This site asks a binder to solve two problems at once. One is charge: the helix and loop facing the binder carry the acids E39, D40, E41 and E45, with R42 the lone base among them and K68 on a neighboring helix. The other is grease, which comes in small patches: L44 on the first helix, L64 on the second, and L70 and P71 on the loop that follows. A binder has to cover those patches without leaving its own charges badly placed among the acids.

The target is a DUF5615 domain-containing protein from the Microgenomates group, and the sequence shown may be only one domain of it. The binder is a nanobody, which meets its target mainly through three loops, CDR1 to CDR3. Residues are numbered straight along each chain, not by an antibody scheme. Nothing here was tested at the bench: the structures and the effects on binding are all model predictions.

Target: MSKKLKFIADESLEYSIVLWLRKLNYDVIAIAEDFPSLEDERVLEKATQETRIIITNDKDFGDLIFLKQLPHKGVVLLRFRTEVVKTKIKFLKSFLKNYSNKIINKFTVIDESKIRIRKSEDS

Starting nanobody: QVQLVESGGGSVQAGGSLRLSCAASGYTYNIAIMAWFRQAPGKGDERVAVIWTESGFTNYADSVKGRFTISQDNAKNTVYLQMNSLKPEDTALYYCASFSPSSGSPRGVNWGQGTQVTVSS

This is the structural model for those sequences.
Amino acid sequence: MSKKLKFIADESLEYSIVLWLRKLNYDVIAIAEDFPSLEDERVLEKATQETRIIITNDKDFGDLIFLKQLPHKGVVLLRFRTEVVKTKIKFLKSFLKNYSNKIINKFTVIDESKIRIRKSEDS
Amino acid sequence: QVQLVESGGGSVQAGGSLRLSCAASGYTYNIAIMAWFRQAPGKGDERVAVIWTESGFTNYADSVKGRFTISQDNAKNTVYLQMNSLKPEDTALYYCASFSPSSGSPRGVNWGQGTQVTVSS
Repeated sequence: MSKKLKFIADESLEYSIVLWLRKLNYDVIAIAEDFPSLEDERVLEKATQETRIIITNDKDFGDLIFLKQLPHKGVVLLRFRTEVVKTKIKFLKSFLKNYSNKIINKFTVIDESKIRIRKSEDS
Repeated sequence: QVQLVESGGGSVQAGGSLRLSCAASGYTYNIAIMAWFRQAPGKGDERVAVIWTESGFTNYADSVKGRFTISQDNAKNTVYLQMNSLKPEDTALYYCASFSPSSGSPRGVNWGQGTQVTVSS
């Protein structure tokens, strides 16, 4: 069995998405469960320390990676227009099926129409 | 505001050691992360070492792992870069950066001016 990805979900991510990822046997730390109100820099620290991909609705992680050039092990930024979680899960299901091996150490933006993957140089 | 002043650069033979210092002044209580970057001639900037100031967790570029150590002295608001087993390819302008938390303050990044390190064969 190939190695499953490990995630860390910041407080912006809907909890039902966390539960859905866990139902698929992904290892997910949810900041809302154990570390409420943790600063984004500390979320990044924990993700880097534990080799976890950050999954978030918060676009400010882009600043940490590209403006501040901080280390990371992958970021998936959700930019869906809909707030309907069932619809987000539909897109995420297809996304993980097709891209799960391409997002490690990458900054990935996903919405209803496209997936954009940016290289963070030499990470 | 935070001001950063680097020191400790200079010339050294390959295999030698140098210790860089980065002294932060101003209101430093809001600094969450300190880092060392370098710019070699003809190359882009490289993030060399990072320290999260509260926990002391560190991260290093692969090119320097095992040779360089970042550390901090919070009583002096200073971070250090101990550089051992230096190679000619380590020749660069080394500069530090400080990063304040994103919450409550938009994007506090402060850069030092840098200190030159030259490693001769």

In the starting model, the binder's F99 covers the target's L70 and K68, W52 and F57 lie over the first helix, and V50, N59 and R47 reach P71. This nanobody is the first incumbent. Each design below changes the incumbent of the moment, and replaces it only if the calculation prefers the newcomer.

What happens when two neighbors in CDR2 change together, E54D and S55Q? The pair is a far poorer predicted binder, and the incumbent stays. E54 had formed a salt bridge with the target's R42, and S55 a hydrogen bond with its E45. With both substitutions in place, the model finds no placement it trusts, so the new contacts can't be read. Aspartate is shorter than glutamate and glutamine is bulkier than serine, so either change may upset the fit; the pair doesn't say which.

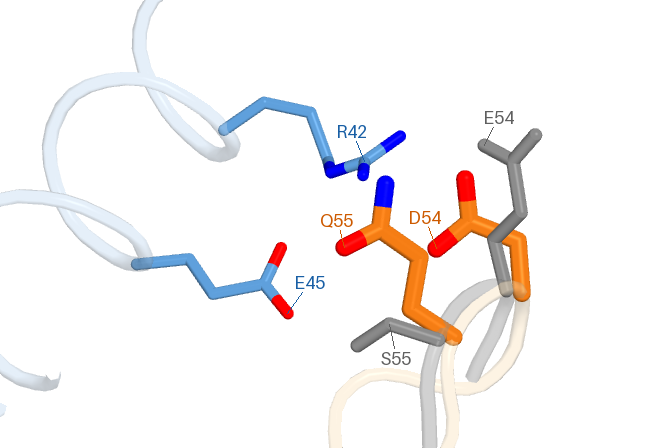
E54D and S55Q laid onto the earlier design's pose, with old side chains gray, new ones orange, and the target's R42 and E45 blue. Each close-up shows one of several predicted models, with close polar atoms joined by dashes; some don't hold up in repeat predictions, and the text doesn't count them.

Can the tip of CDR3 take an acid, F99D? The calculation strongly disfavors it, and the incumbent is kept. F99 rested on the target's L70 and K68; the aspartate design has no reliable pose. An acid might have suited K68, but the likelier lesson is that a charged side chain is a poor partner for L70.

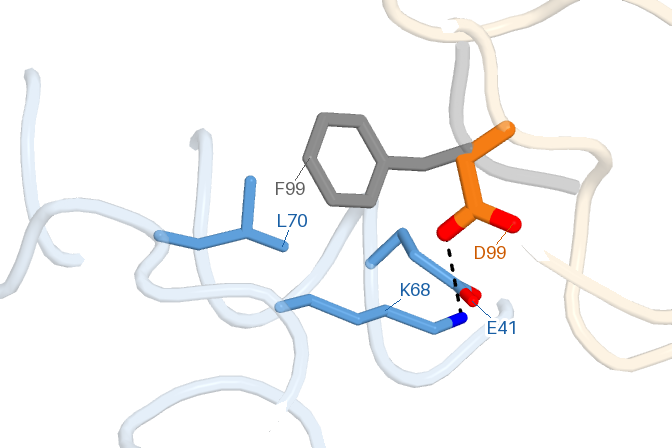
F99D, with the target's E41, K68 and L70.

What if position 99 keeps its aromatic ring and gains only a hydroxyl, F99Y? The predicted effect is again negative, and large, so F99 remains. The modelled complex loses its definition here too, and no replacement contacts can be described. Since the ring is retained, the added polar group is the natural suspect, perhaps because it is unwelcome beside L70.

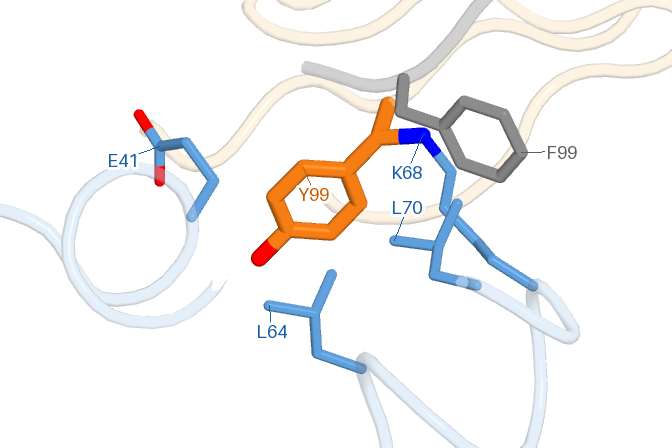
F99Y, with the target's E41, L64, K68 and L70.

How does the binder respond to F57P in CDR2 together with V109M in CDR3? This design is a much poorer predicted binder and is dropped. F57 had lain against the target's E45, T48 and Q49, and V109 against K68; neither contact can be traced in the new model. Proline is rigid and may disturb the CDR2 loop, but V109M changes as well, so the blame can't be assigned.

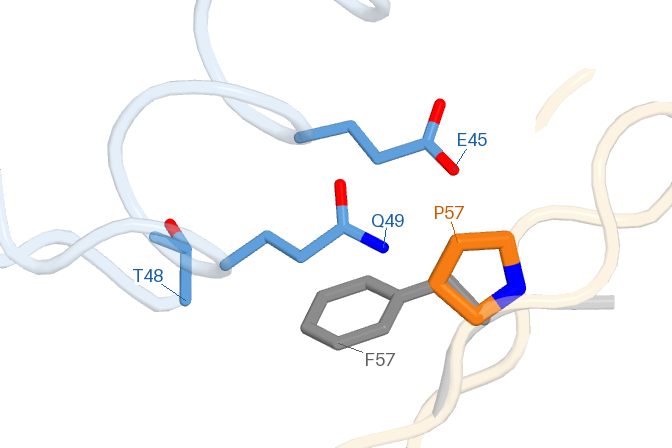
F57P laid onto the earlier design's pose, with the target's E45, T48 and Q49.

Does a smaller greasy side chain serve at that CDR2 position, F57L on its own? It is strongly disfavored by the calculation, and the incumbent holds. The phenylalanine's contacts with E45, T48 and Q49 give way to a model without a dependable pose. Leucine is still nonpolar, so lost greasiness is not the answer, and the contacts don't supply another.

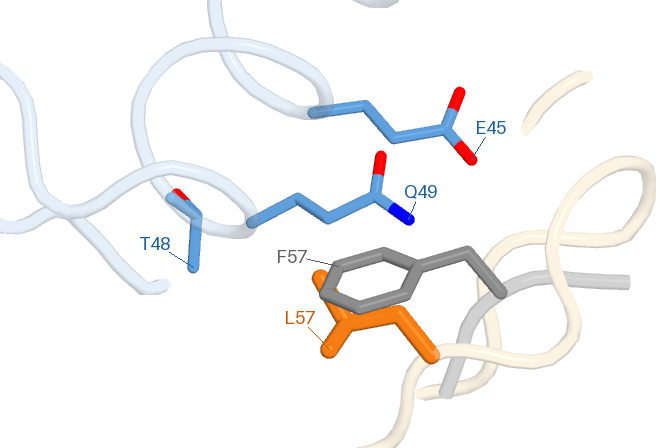
F57L, with the target's E45, T48 and Q49.

What about a longer, flexible side chain, F57M, joined by S103E in CDR3? The predicted effect is negative by a wide margin, and nothing is carried forward. Before the change, F57 covered E45, T48 and Q49, while S103 made a hydrogen bond with the target's E39. The new complex isn't confidently placed. Glutamate at 103 would put like charge near E39, a plausible cost, though the methionine may matter just as much.

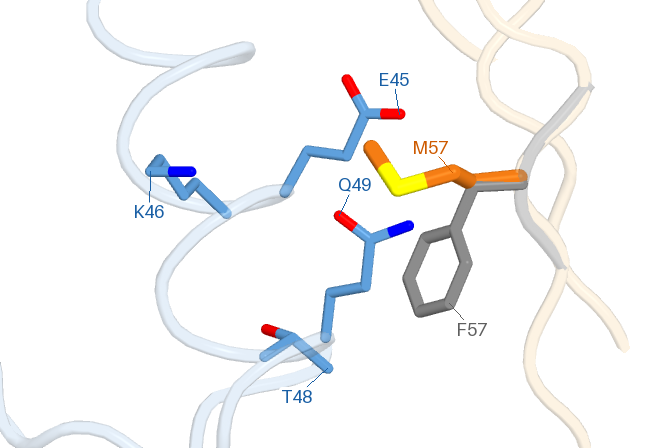
F57M laid onto the earlier design's pose, with the target's E45, K46, T48 and Q49.

And if position 57 becomes acidic, F57E, while CDR3 takes R107K? This is another far poorer predicted binder, and the incumbent survives. R107 has no steady contact with the target at this stage, whereas F57 sits beside E45, T48 and Q49. The model can't settle the altered binder on the target. An acid next to the target's E45 should be repelled, which may explain the loss, but the pair leaves that unproven.

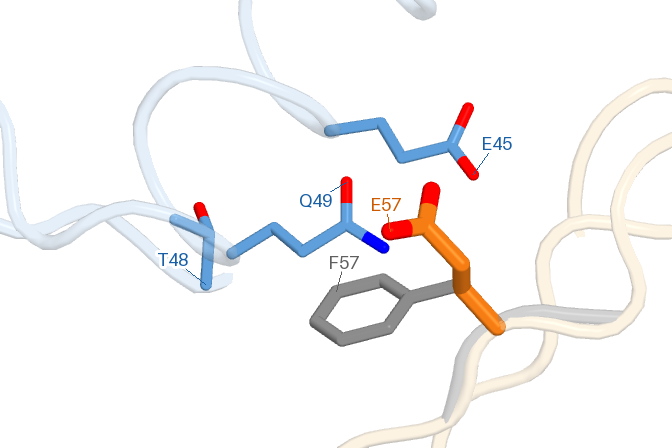
F57E laid onto the earlier design's pose, with the target's E45, T48 and Q49.

Can a branched aliphatic side chain replace the large aromatic in CDR2, W52I? The calculation disfavors it strongly, so W52 stays. The tryptophan had rested on the target's E45 and P71, and its side chain formed a hydrogen bond to the backbone of E41. Isoleucine offers no ring and no hydrogen bond, and its complex has no trustworthy pose. The missing aromatic surface is a reasonable explanation.

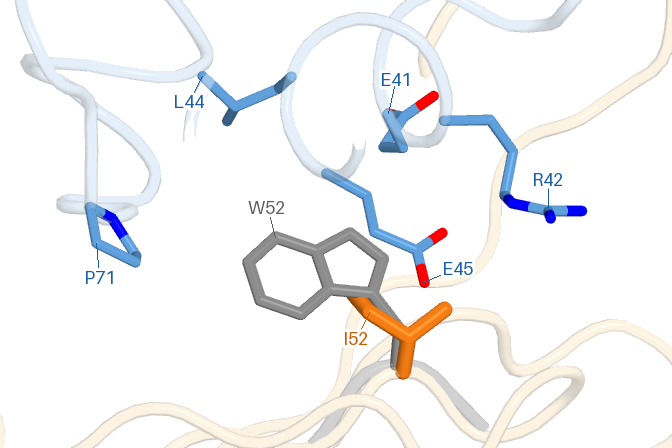
W52I laid onto the earlier design's pose, with the target's E41, R42, L44, E45 and P71.

What does P101L do in CDR3? It is a better predicted binder and becomes the incumbent. P101 came close to the target's E39 and E41 without much contact; L101 lies firmly against E39 and R42. There are costs elsewhere, as W52 loses its hydrogen bond to E41, F57 its contact with E45, and S103 its hydrogen bond to E39. Leucine's longer, more flexible side chain probably covers the surface better, and the calculation judges the trade worthwhile.

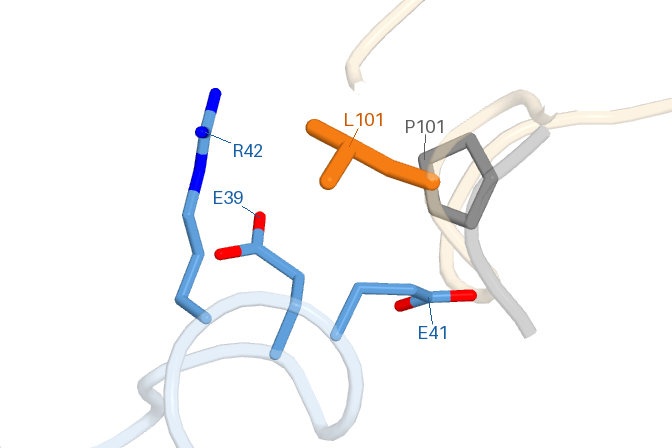
P101L, with the target's E39, E41 and R42.

With L101 in place, how do A32E in CDR1 and N59A in CDR2 fare together? The predicted effect is strongly negative, and the incumbent is unchanged. A32 had been close to the target's R42, and N59 had rested on P71; the double substitution leaves no reliable pose. N59A trims a side chain that was touching P71, while A32E adds a negative charge near R42 but also near the target's acids. Either could be at fault.

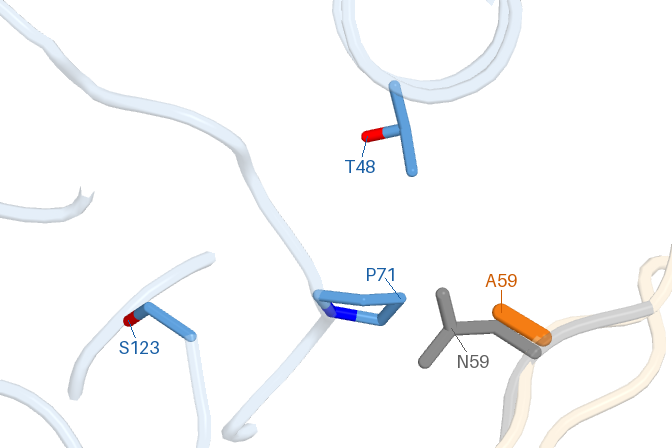
N59A, with the target's T48, P71 and S123.

Would a large aromatic in CDR1, A32Y, work alongside V50I in CDR2? This is a poorer predicted binder, though not drastically so, and it isn't kept. On paper it looks richer: Y32 covers the target's E41 and R42 and hydrogen-bonds with E45, while I50 keeps the contact V50 had with P71. The one listed loss is I33's contact with E41. Those contacts don't account for the result; crowding from the bulkier side chains is possible, but only a guess.

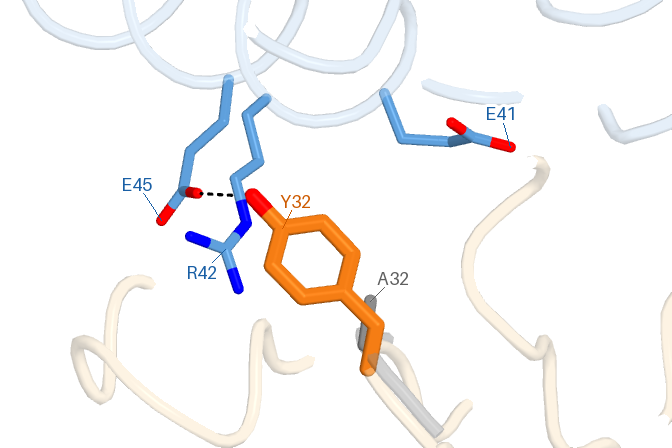
A32Y, with the target's E41, R42 and E45.

What if CDR3 gains a positive charge through S103K alone? The predicted effect is neutral, so the incumbent stays in place. S103 was merely near the target's E39, and K103 now lies against it. The charges are opposite, yet no salt bridge appears in the model, which may be why the extra contact brings no predicted gain.

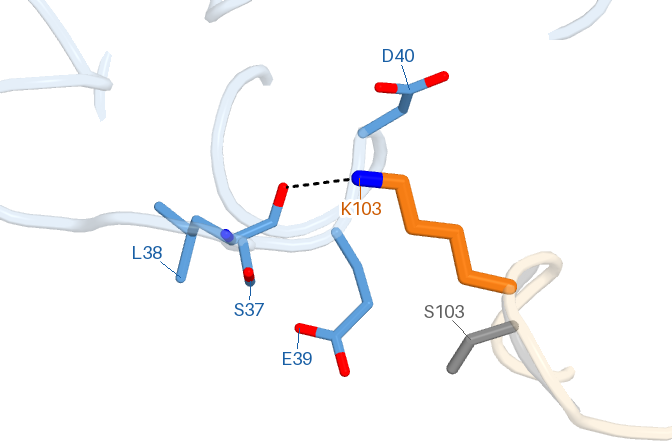
S103K, with the target's S37, L38, E39 and D40.

Does position 99 accept a base, F99K? It is strongly disfavored by the calculation, and F99 remains. The contacts with K68 and L70 can't be followed into a dependable new pose. Lysine would bring like charge toward K68 and a polar end toward L70. Taken with the aspartate and tyrosine designs, this suggests that polarity of any kind is the difficulty here.

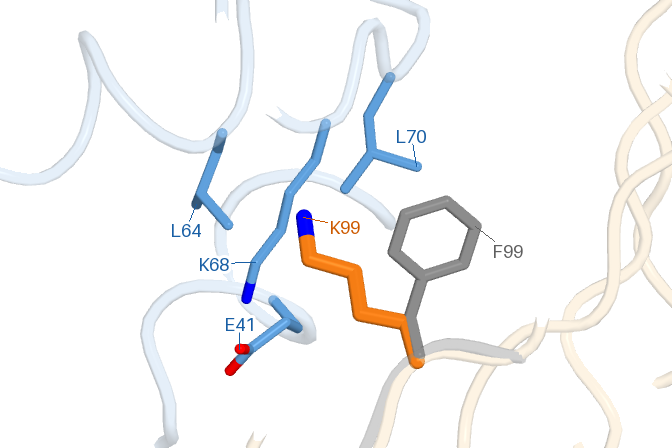
F99K laid onto the earlier design's pose, with the target's E41, L64, K68 and L70.

How does a smaller aromatic in CDR2, W52F, perform when paired with S103K? The pair is favored by the calculation and becomes the incumbent. W52 had covered the target's E41, L44 and E45; F52 gives up E41, keeps the other two and reaches P71. K103 now rests on S37. The binder's D45 and R47 gain backbone hydrogen bonds to Q69, while F37, R47 and V109 each lose a contact. S103K was neutral alone, which points toward W52F, perhaps as a neater aromatic fit, but the two may also work together.

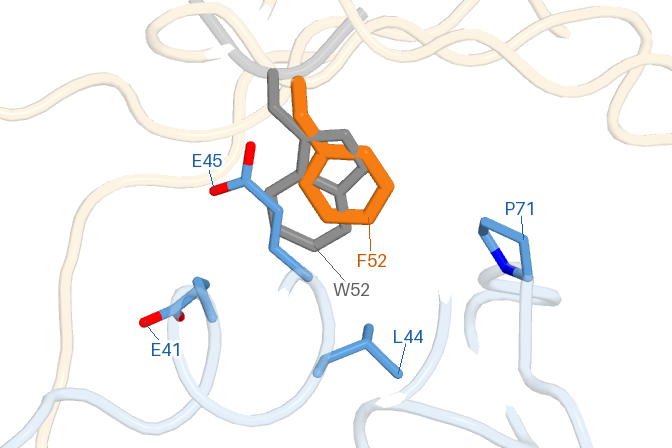
W52F, with the target's E41, L44, E45 and P71.

What follows from removing a charge in CDR2, E54S? The result is a better predicted binder, and it is carried forward. That is instructive, because E54 had a salt bridge with the target's R42, and S54 is only near that residue. But E54 also sat close to the target's E45, which has the same charge. Relief from that repulsion may outweigh the lost salt bridge.

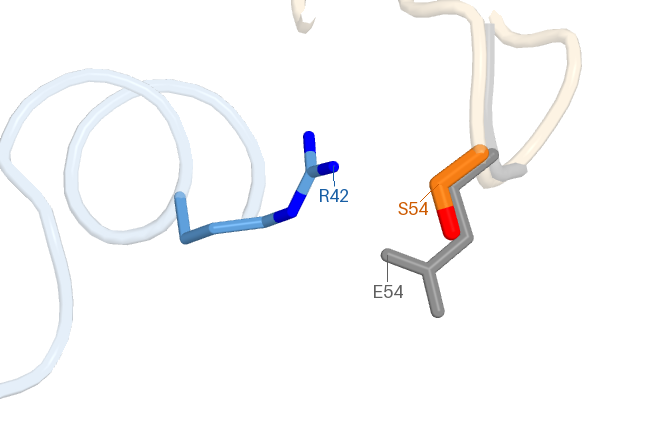
E54S, with the target's R42.

Finally, what if F57L returns, now accompanied by S100E in CDR3? The predicted effect is positive, and this design replaces the incumbent. L57 keeps the contacts F57 had with T48 and Q49, and E100, like S100, is only near the target's E41. So the contacts don't explain the gain. F57L alone was strongly disfavored in the starting nanobody; either the changed surroundings or S100E could account for the reversal.

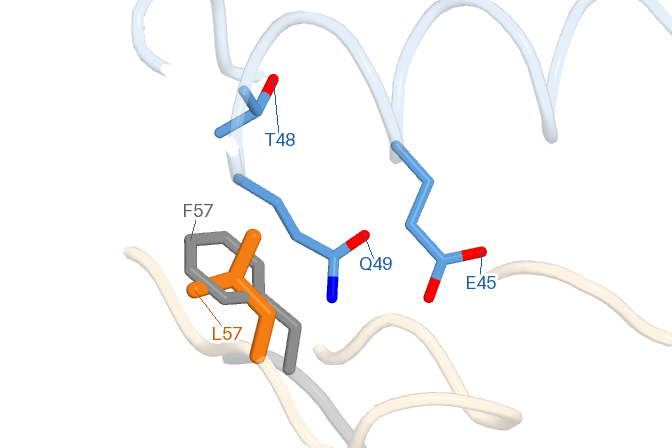
F57L, with the target's E45, T48 and Q49.

That last design is the overall best, and a far better predicted binder than the starting nanobody. It carries W52F, E54S, F57L, S100E, P101L and S103K.

Final nanobody: QVQLVESGGGSVQAGGSLRLSCAASGYTYNIAIMAWFRQAPGKGDERVAVIFTSSGLTNYADSVKGRFTISQDNAKNTVYLQMNSLKPEDTALYYCASFELSKGSPRGVNWGQGTQVTVSS

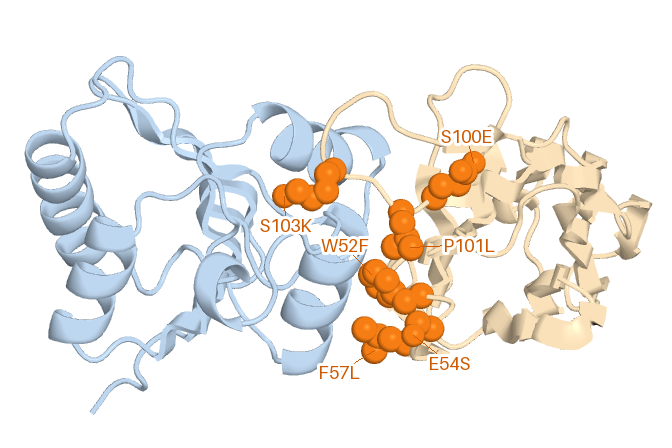
The whole final complex, with the target pale blue, the binder pale orange, and the side chains that differ from the start shown as orange spheres.

What, then, does this target want from a binder? The predictions favor a greasy, unadorned aromatic at 99, over L64, K68 and L70; aspartate, tyrosine and lysine each fail there alone. They favor an aromatic at 52, where phenylalanine meets L44, E45 and P71 and isoleucine is rejected. They favor leucine at 101, against E39 and R42, the clearest single gain in CDR3.

Position 57 depends on its surroundings: leucine suits the final design but not the first, and proline, methionine and glutamate were seen only in losing pairs. Small residues at 32 and 55 and the original V50 and N59 look worth keeping, though their replacements were also tested only in pairs.

Around the acids, the final model places bases: K103 forms a salt bridge with E11, R107 with D40, and R47 with D122. The predictions favor caution with acids facing E39, E41 and E45. E54S supports this most directly, while S100E, part of a favored pair, shows that it is no absolute rule. Above all, a new contact, or even a salt bridge, is not a gain in itself; what it costs nearby counts too.